# Nanobody substitutions against a DUF559 domain-containing protein

The target is a DUF559 domain-containing protein from Agreia sp. Leaf210.

Target sequence: MSFFAAFQEQLGDLRNGARVLVKKRGQLRSMSLDILGTSHGQRFAIEYDGEYYHRGKTDHDLAKTAALLDAGYAVVRIREKPLPAVALSHPHLRQIDFGYPRTQKDSGIKAMLAPVVEEATEWLEKLN

Starting nanobody, numbered sequentially along the chain: QVQLQESGGGLVQPGGSLRLSCAASGRISSSSAMSWFRQAPGKEREFVATATSRRGRTFYADSVQGRFTVSRDNAKNTVYLQMNSLKPEDTAVYYCAIYQVSPSGGSNTYWGQGTQVTVSS

Here is the predicted structure of the unmutated complex.
């Protein structure tokens, strides 16, 4: 919710937890996206990768990312440290790592997410 | 590397005002947030206020909303905290921090050494 609300404030017209059908090896596969939106006619997905749930799953993350890129989505992956970046380079893929300061508890988390959200938003708005 | 230097702390009576400054030097990203945190004796460090670089957004802790104003001069990479209507519970070491995202997507947080603010009769 916090990441979605922060992106919604800057990008508007976003869907949280949307499912999309993506062609993979000629077959449609259903994929759940944290954030789905459109910027200047470009569909995009933003995925927030928490360290706990994505630990040791970089190959799965890569396959999902590649499928979305092949389907014409721009993809932003926000990866909590120390998760490794997905081993993929693509002009419509942006990967940003982040880590919360250890002392953050409350309203400060939104403030600390702000530069990541601003960087991702700027990148999405300059595509195409 | 980024270095932060705070200034402007001191002793002030309840109801008084102080203005803190924090200058950042080194490699400063266009995607950053400069923040103030504070830590009172025996308490955990807590968020106070933030100003972002790209969109100039400001964020405040509930305890200081309406009394403190954060502002940022991007040309000088300097953040300010105007503290008005100070209360004894505002007594703390105030720390400046910068969180930034590099063009490559890496991110880092850097901290200043802190400046003491004491609100007492």
């Amino acid at each position: 919710m916090s990441f979605f609300a922060a992106f919604q404030e800057q990008l508007g017209d976003l869907r949280n937890g949307a499912r999309v059908l993506v062609k993979k090896r000629g077959q449609l596969r259903s994929m759940s996206l944290d954030i789905l939106g459109t910027s200047h006619g470009q569909r995009f997905a933003i995925e927030y990768d928490g360290e706990y749930y994505h630990r040791g799953k970089t190959d799965h993350d890569l396959a999902k990312t590649a499928a979305l890129l092949d389907a014409g989505y721009a993809v932003v992956r926000i990866r909590e440290k120390p998760l490794p970046a997905v081993a993929l380079s693509h002009p419509h893929l942006r990967q940003i790592d982040f880590g919360y300061p250890r002392t953050q508890k409350d309203s400060g988390i939104k403030a600390m997410l702000a530069p990541v959200v601003e960087e991702a938003t700027e990148w999405l708005e300059k595509l195409n | 590397q980024v270095q932060l230097q705070e200034s402007g702390g001191g002793l002030v009576q309840p109801g008084g005002s102080l203005r803190l400054s924090c200058a950042a030097s080194g490699r400063i990203s266009s995607s950053s947030a400069m923040s103030w945190f504070r830590q009172a004796p025996g308490k955990e460090r807590e968020f106070v206020a933030t100003a972002t670089s790209r969109r100039g957004r400001t964020f405040y802790a509930d305890s200081v909303q309406g009394r403190f104003t954060v502002s940022r001069d991007n040309a000088k990479n300097t953040v300010y905290l105007q503290m008005n209507s100070l209360k004894p519970e505002d007594t703390a070491v105030y720390y400046c921090a910068i969180y930034q995202v590099s063009p490559s997507g890496g991110s880092n947080t850097y901290w200043g050494q802190g400046t003491q603010v004491t609100v007492s009769s």

All structures here are modelled, and every effect on binding is predicted from them rather than measured.

## Step 1: S107H

S107H, in the binder's CDR3, is predicted to strengthen binding. The serine hydrogen-bonds to target D97 and K81. Histidine keeps only the K81 bond, but packs against target F98, M112 and V116 and hydrogen-bonds to the M112 backbone. Its ring probably helps by covering nonpolar surface beyond the serine's reach. This design becomes the template.

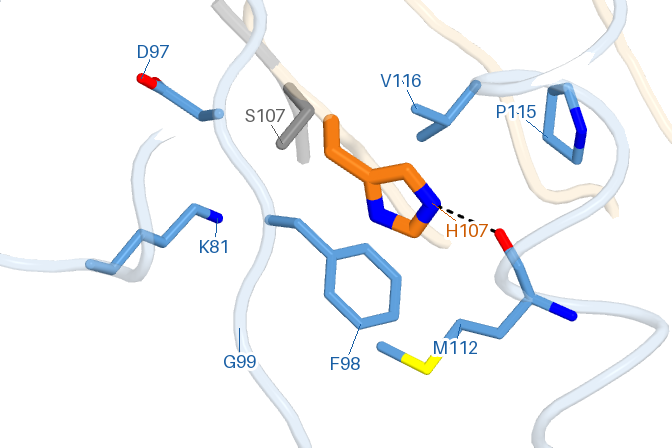
S107H, with the old side chain gray, the new one orange, and target residues including D97, F98, M112 and V116 blue. Each close-up shows one of several predicted models, with close polar atoms joined by dashes; the text goes by what most predictions agree on, which may be fewer bonds.

## Step 2: V101L

V101L is far inferior by the score. This CDR3 valine rests against target I96, on a strand, and P115, V116 and E119, on a helix. Leaucine's branch lies one carbon farther from the backbone, and it retains only V116 and E119. Both side chains are hydrophobic, so shape is the likely problem.

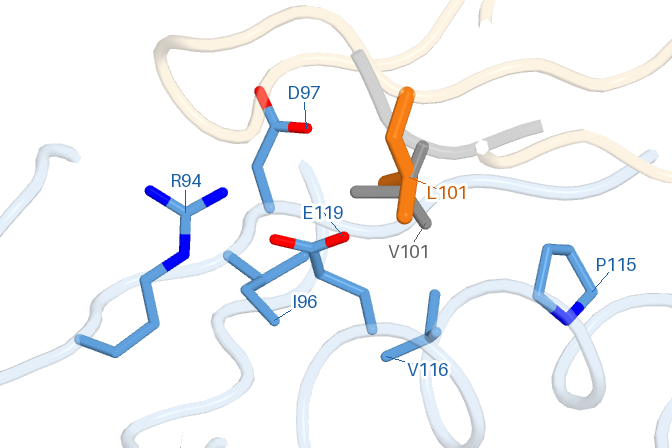
V101L beside target I96, P115, V116 and E119.

## Step 3: V101N

Asparagine at the same position is predicted to weaken binding greatly. The variant has no reliable modelled placement, so its contacts cannot be read. A polar amide is plausibly a poor substitute for valine on this largely nonpolar patch.

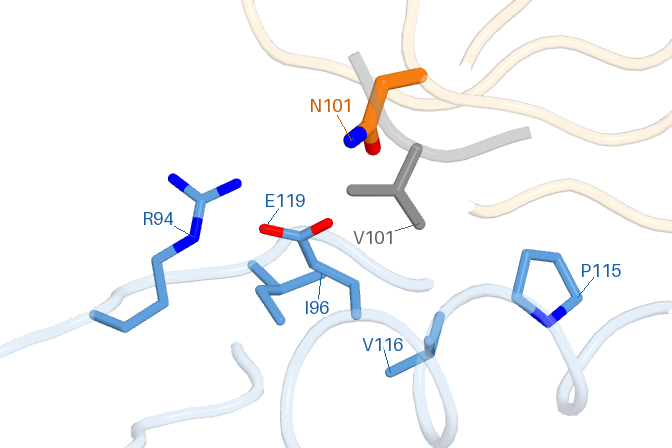
V101N laid onto the template's pose, near target I96, P115 and V116.

## Step 4: S32L

The score finds S32L, in CDR1, inferior to the template. Serine only grazes target P115, and leucine does little more, brushing P115 and E119. The binder shifts, and its S31 loses both packing and a hydrogen bond with target E119. The extra bulk may displace a useful neighbor while contributing little itself.

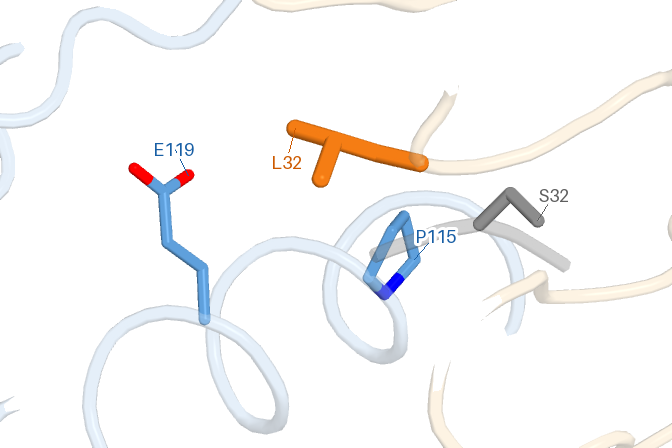
S32L near target P115 and E119.

## Step 5: A33G

A33G is also predicted to weaken binding. This CDR1 alanine sets its methyl group against target P115, which glycine hardly reaches, and binder V101 loses its P115 contact too. Removing the methyl probably loosens the fit around the proline and may make the loop more flexible.

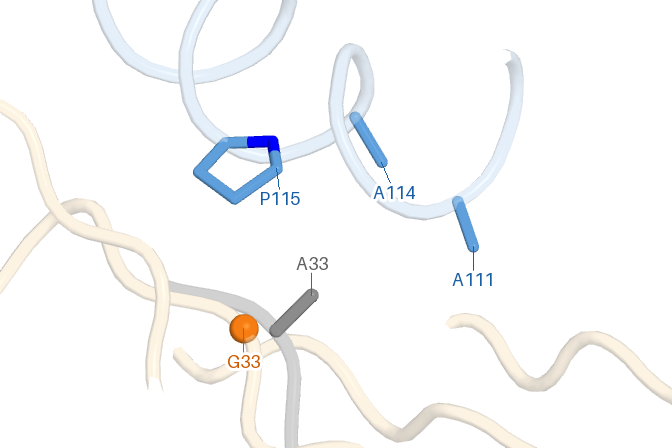
A33G with target A111, A114 and P115.

## Step 6: R54H

R54H, in CDR2, is far inferior by the score. Arginine forms salt bridges with target E119 and E122 and a backbone hydrogen bond with E118. Histidine loses these but still packs against E118 and E122. Its rigid ring may sit awkwardly on this helix face, though the contacts do not establish why the penalty is so large.

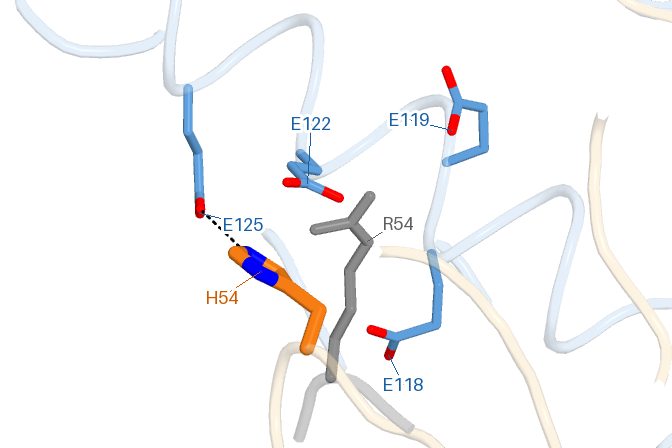
R54H facing target E118, E119, E122 and E125.

## Step 7: S53R + H107T

Together, these substitutions are superior by the score. In CDR2, S53 only skims target E118, and R53 finds no lasting partner. In CDR3, threonine gives up the histidine's nonpolar packing and hydrogen-bonds to target K81 and D97 through both backbone and side chain. Those bonds may compensate, and the added positive charge may suit the acidic helix, but neither substitution is tested alone. Both enter the template.

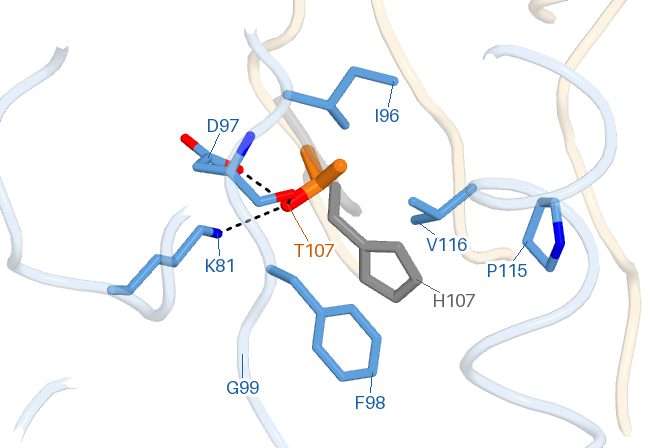
H107T among target K81, D97, F98 and V116.

## Step 8: Y99F

Removing this CDR3 tyrosine's hydroxyl is predicted to strengthen binding. Y99 packs against target F98, M112 and P115, whereas phenylalanine settles against A111 and M112. Framework F37 of the binder also gains contact with target G108. The hydroxyl has no evident hydrogen-bond partner on the target, so a wholly nonpolar ring probably suits the site better. F99 is carried forward.

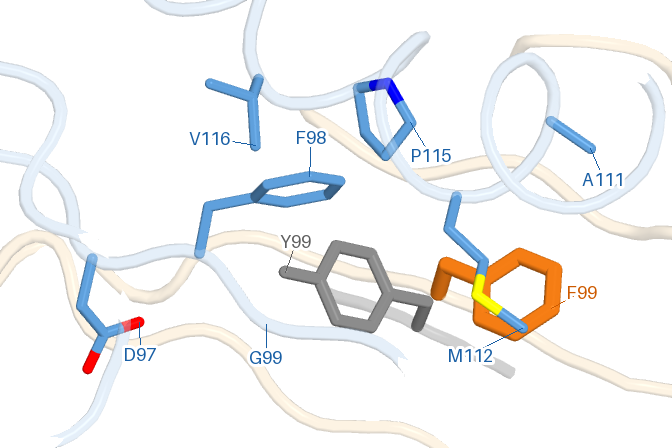
Y99F near target F98, A111, M112 and P115.

## Step 9: G105D

By the score, G105D is inferior. This CDR3 glycine makes a backbone-to-backbone hydrogen bond with target D97. Aspartate holds no stable contact, and binder P103 loses its backbone bond to target R94. Glycine may permit the loop shape needed along this strand, and an acid could also be repelled by D97.

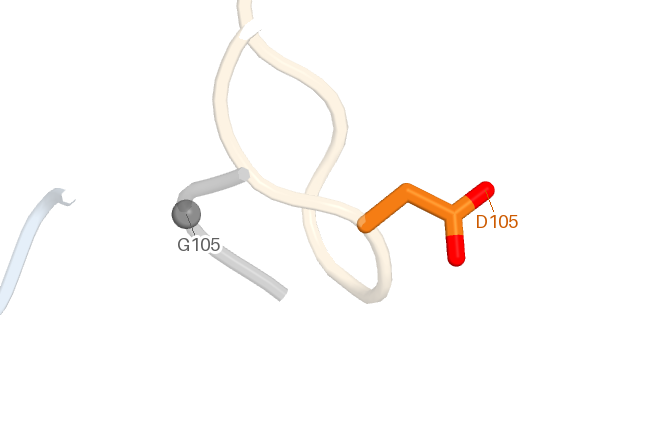
G105D, with the old binder laid onto the new pose and no target residue close enough to draw.

## Step 10: V101I

V101I is predicted to weaken binding, though less severely than leucine or asparagine in the earlier template. Isoleucine keeps valine's contacts with target P115, V116 and E119 and adds I96, but binder F99 comes away from target A111 and M112. Branching next to the backbone seems to suit this site, while the extra carbon may disturb packing nearby.

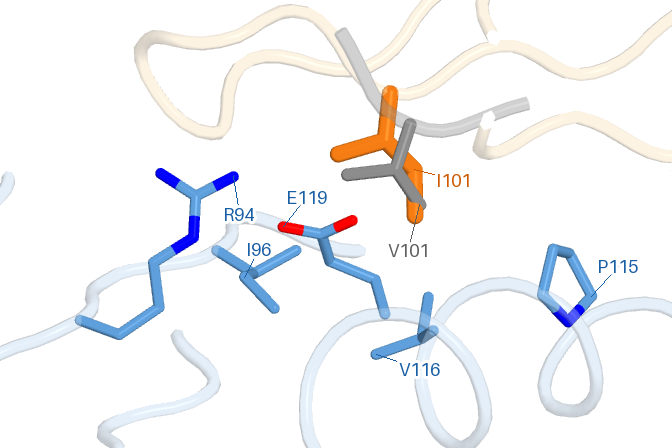
V101I against target I96, P115, V116 and E119.

## Step 11: R54I

R54I leaves the score about unchanged, and the template keeps arginine. Isoleucine loses the salt bridges to target E119 and E122, but packs against E118 and E122 and makes a backbone hydrogen bond to E118. It also removes a positive charge near target K126. These effects may cancel. Charge thus appears dispensable here, which suggests that histidine's penalty involves more than lost salt bridges.

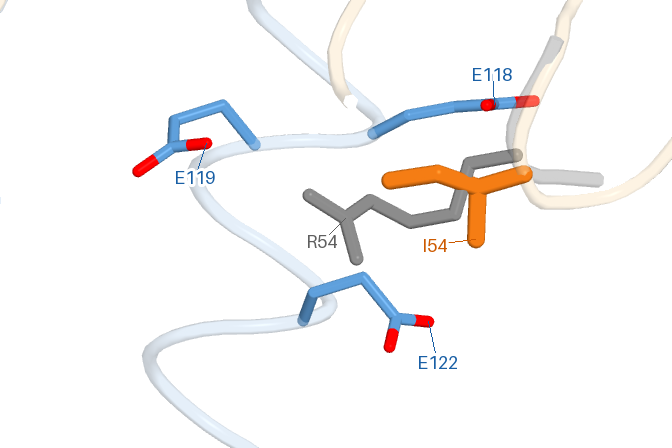
R54I beside target E118, E119 and E122.

## Step 12: R54K + V101N

This pair is predicted to weaken binding greatly. Lysine keeps the salt bridge to target E122 but loses the one to E119. Asparagine hydrogen-bonds to target E119 and the P115 backbone, but gives up valine's packing against V116 and E119. Binder S31 also loses E119. The result agrees with V101N alone, although lysine's share cannot be separated.

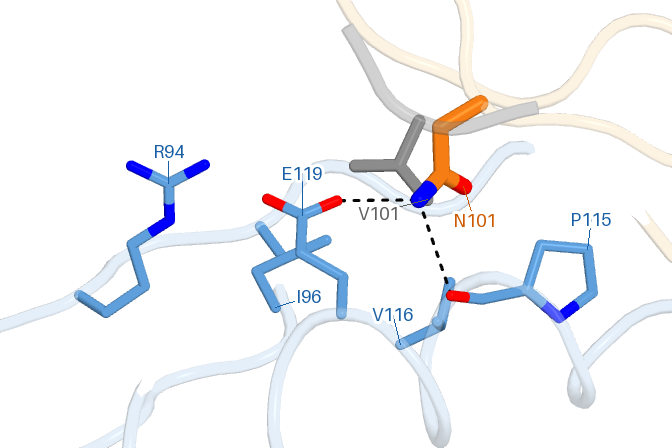
V101N near target P115, V116 and E119.

## Step 13: R55L + F99D

The score rates this combination far inferior. In CDR2, R55 forms salt bridges with target E122 and E125, which leucine cannot make, though it still packs against E118. Aspartate at 99 abandons target A111 and M112 and only grazes P115. Losing the charge pairs and placing an acid by a nonpolar patch could each be costly, and their effects are not separated.

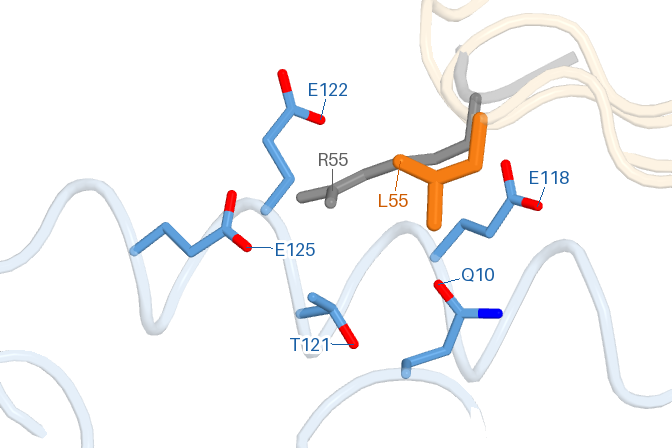
R55L with target Q10, E118, T121, E122 and E125.

## Step 14: R54K + V101L

These substitutions are far inferior by the score. Lysine preserves both of arginine's salt bridges, to target E119 and E122. Leucine gains target I96 but loses V116, and the CDR3 hydrogen bonds from P103 to target R94 and from the T107 side chain to target K81 disappear. Leucine's earlier result makes it the likelier cause, without clearing lysine.

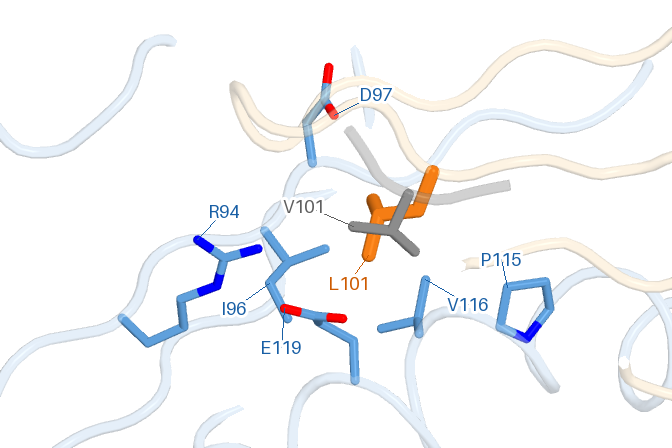
V101L among target R94, I96, P115, V116 and E119.

## Step 15: G106R + T107H

This CDR3 pair is predicted to strengthen binding. G106 makes only marginal contact with target D97, whereas arginine forms a salt bridge with it. Histidine drops threonine's side-chain bonds to target K81 and D97 but keeps the backbone ones, and restores packing against F98, M112 and V116 and the bond to the M112 backbone. The pair may succeed by engaging D97 and the nonpolar patch at once, though neither substitution can take sole credit. Both are kept.

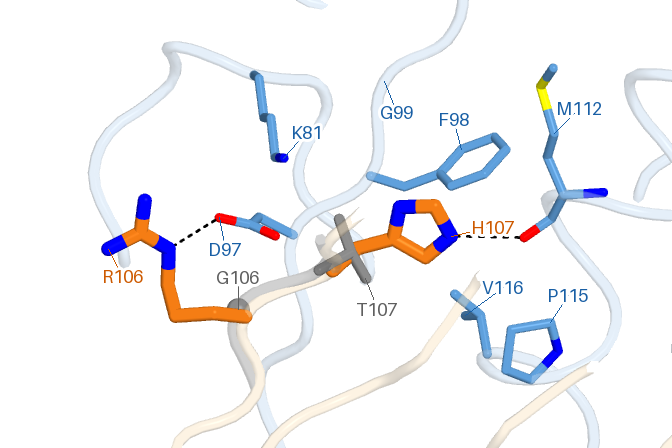
G106R and T107H near target K81, D97, F98, M112 and V116.

## The resulting design

The best design carries S53R + Y99F + G106R + S107H. It is far superior to the start by the score, and its interface is modelled with confidence.

Final sequence: QVQLQESGGGLVQPGGSLRLSCAASGRISSSSAMSWFRQAPGKEREFVATATRRRGRTFYADSVQGRFTVSRDNAKNTVYLQMNSLKPEDTAVYYCAIFQVSPSGRHNTYWGQGTQVTVSS

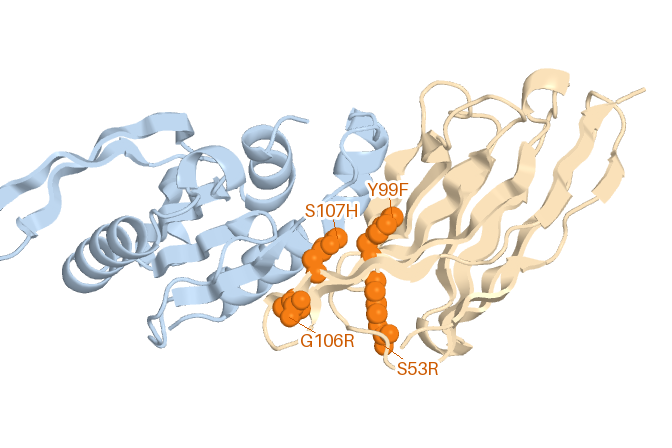
The final complex, with the target pale blue, the binder pale orange and side chains that differ from the start as orange spheres.

## What this target wants from a binder

The predictions favor close nonpolar packing on target I96, F98, A111, M112, P115 and V116. On the binder, that means phenylalanine at 99, valine at 101 and histidine at 107, where threonine is a workable alternative alongside R53. Framework F37 and F47 and CDR2 F59 extend the contact along the target helix.

Around that patch, the models favor polar partners. Binder R55 pairs with target E122 and E125, R106 pairs with D97, and S31 and T52 hydrogen-bond to E119 and E118. Position 54 accepts arginine or isoleucine. The backbones of binder P103 and G105 hold target R94 and D97, and glycine appears to suit 105.

The predictions disfavor larger or polar replacements for binder V101, leucine at 32, glycine at 33, histidine at 54, aspartate at 105, and the combination R55L + F99D.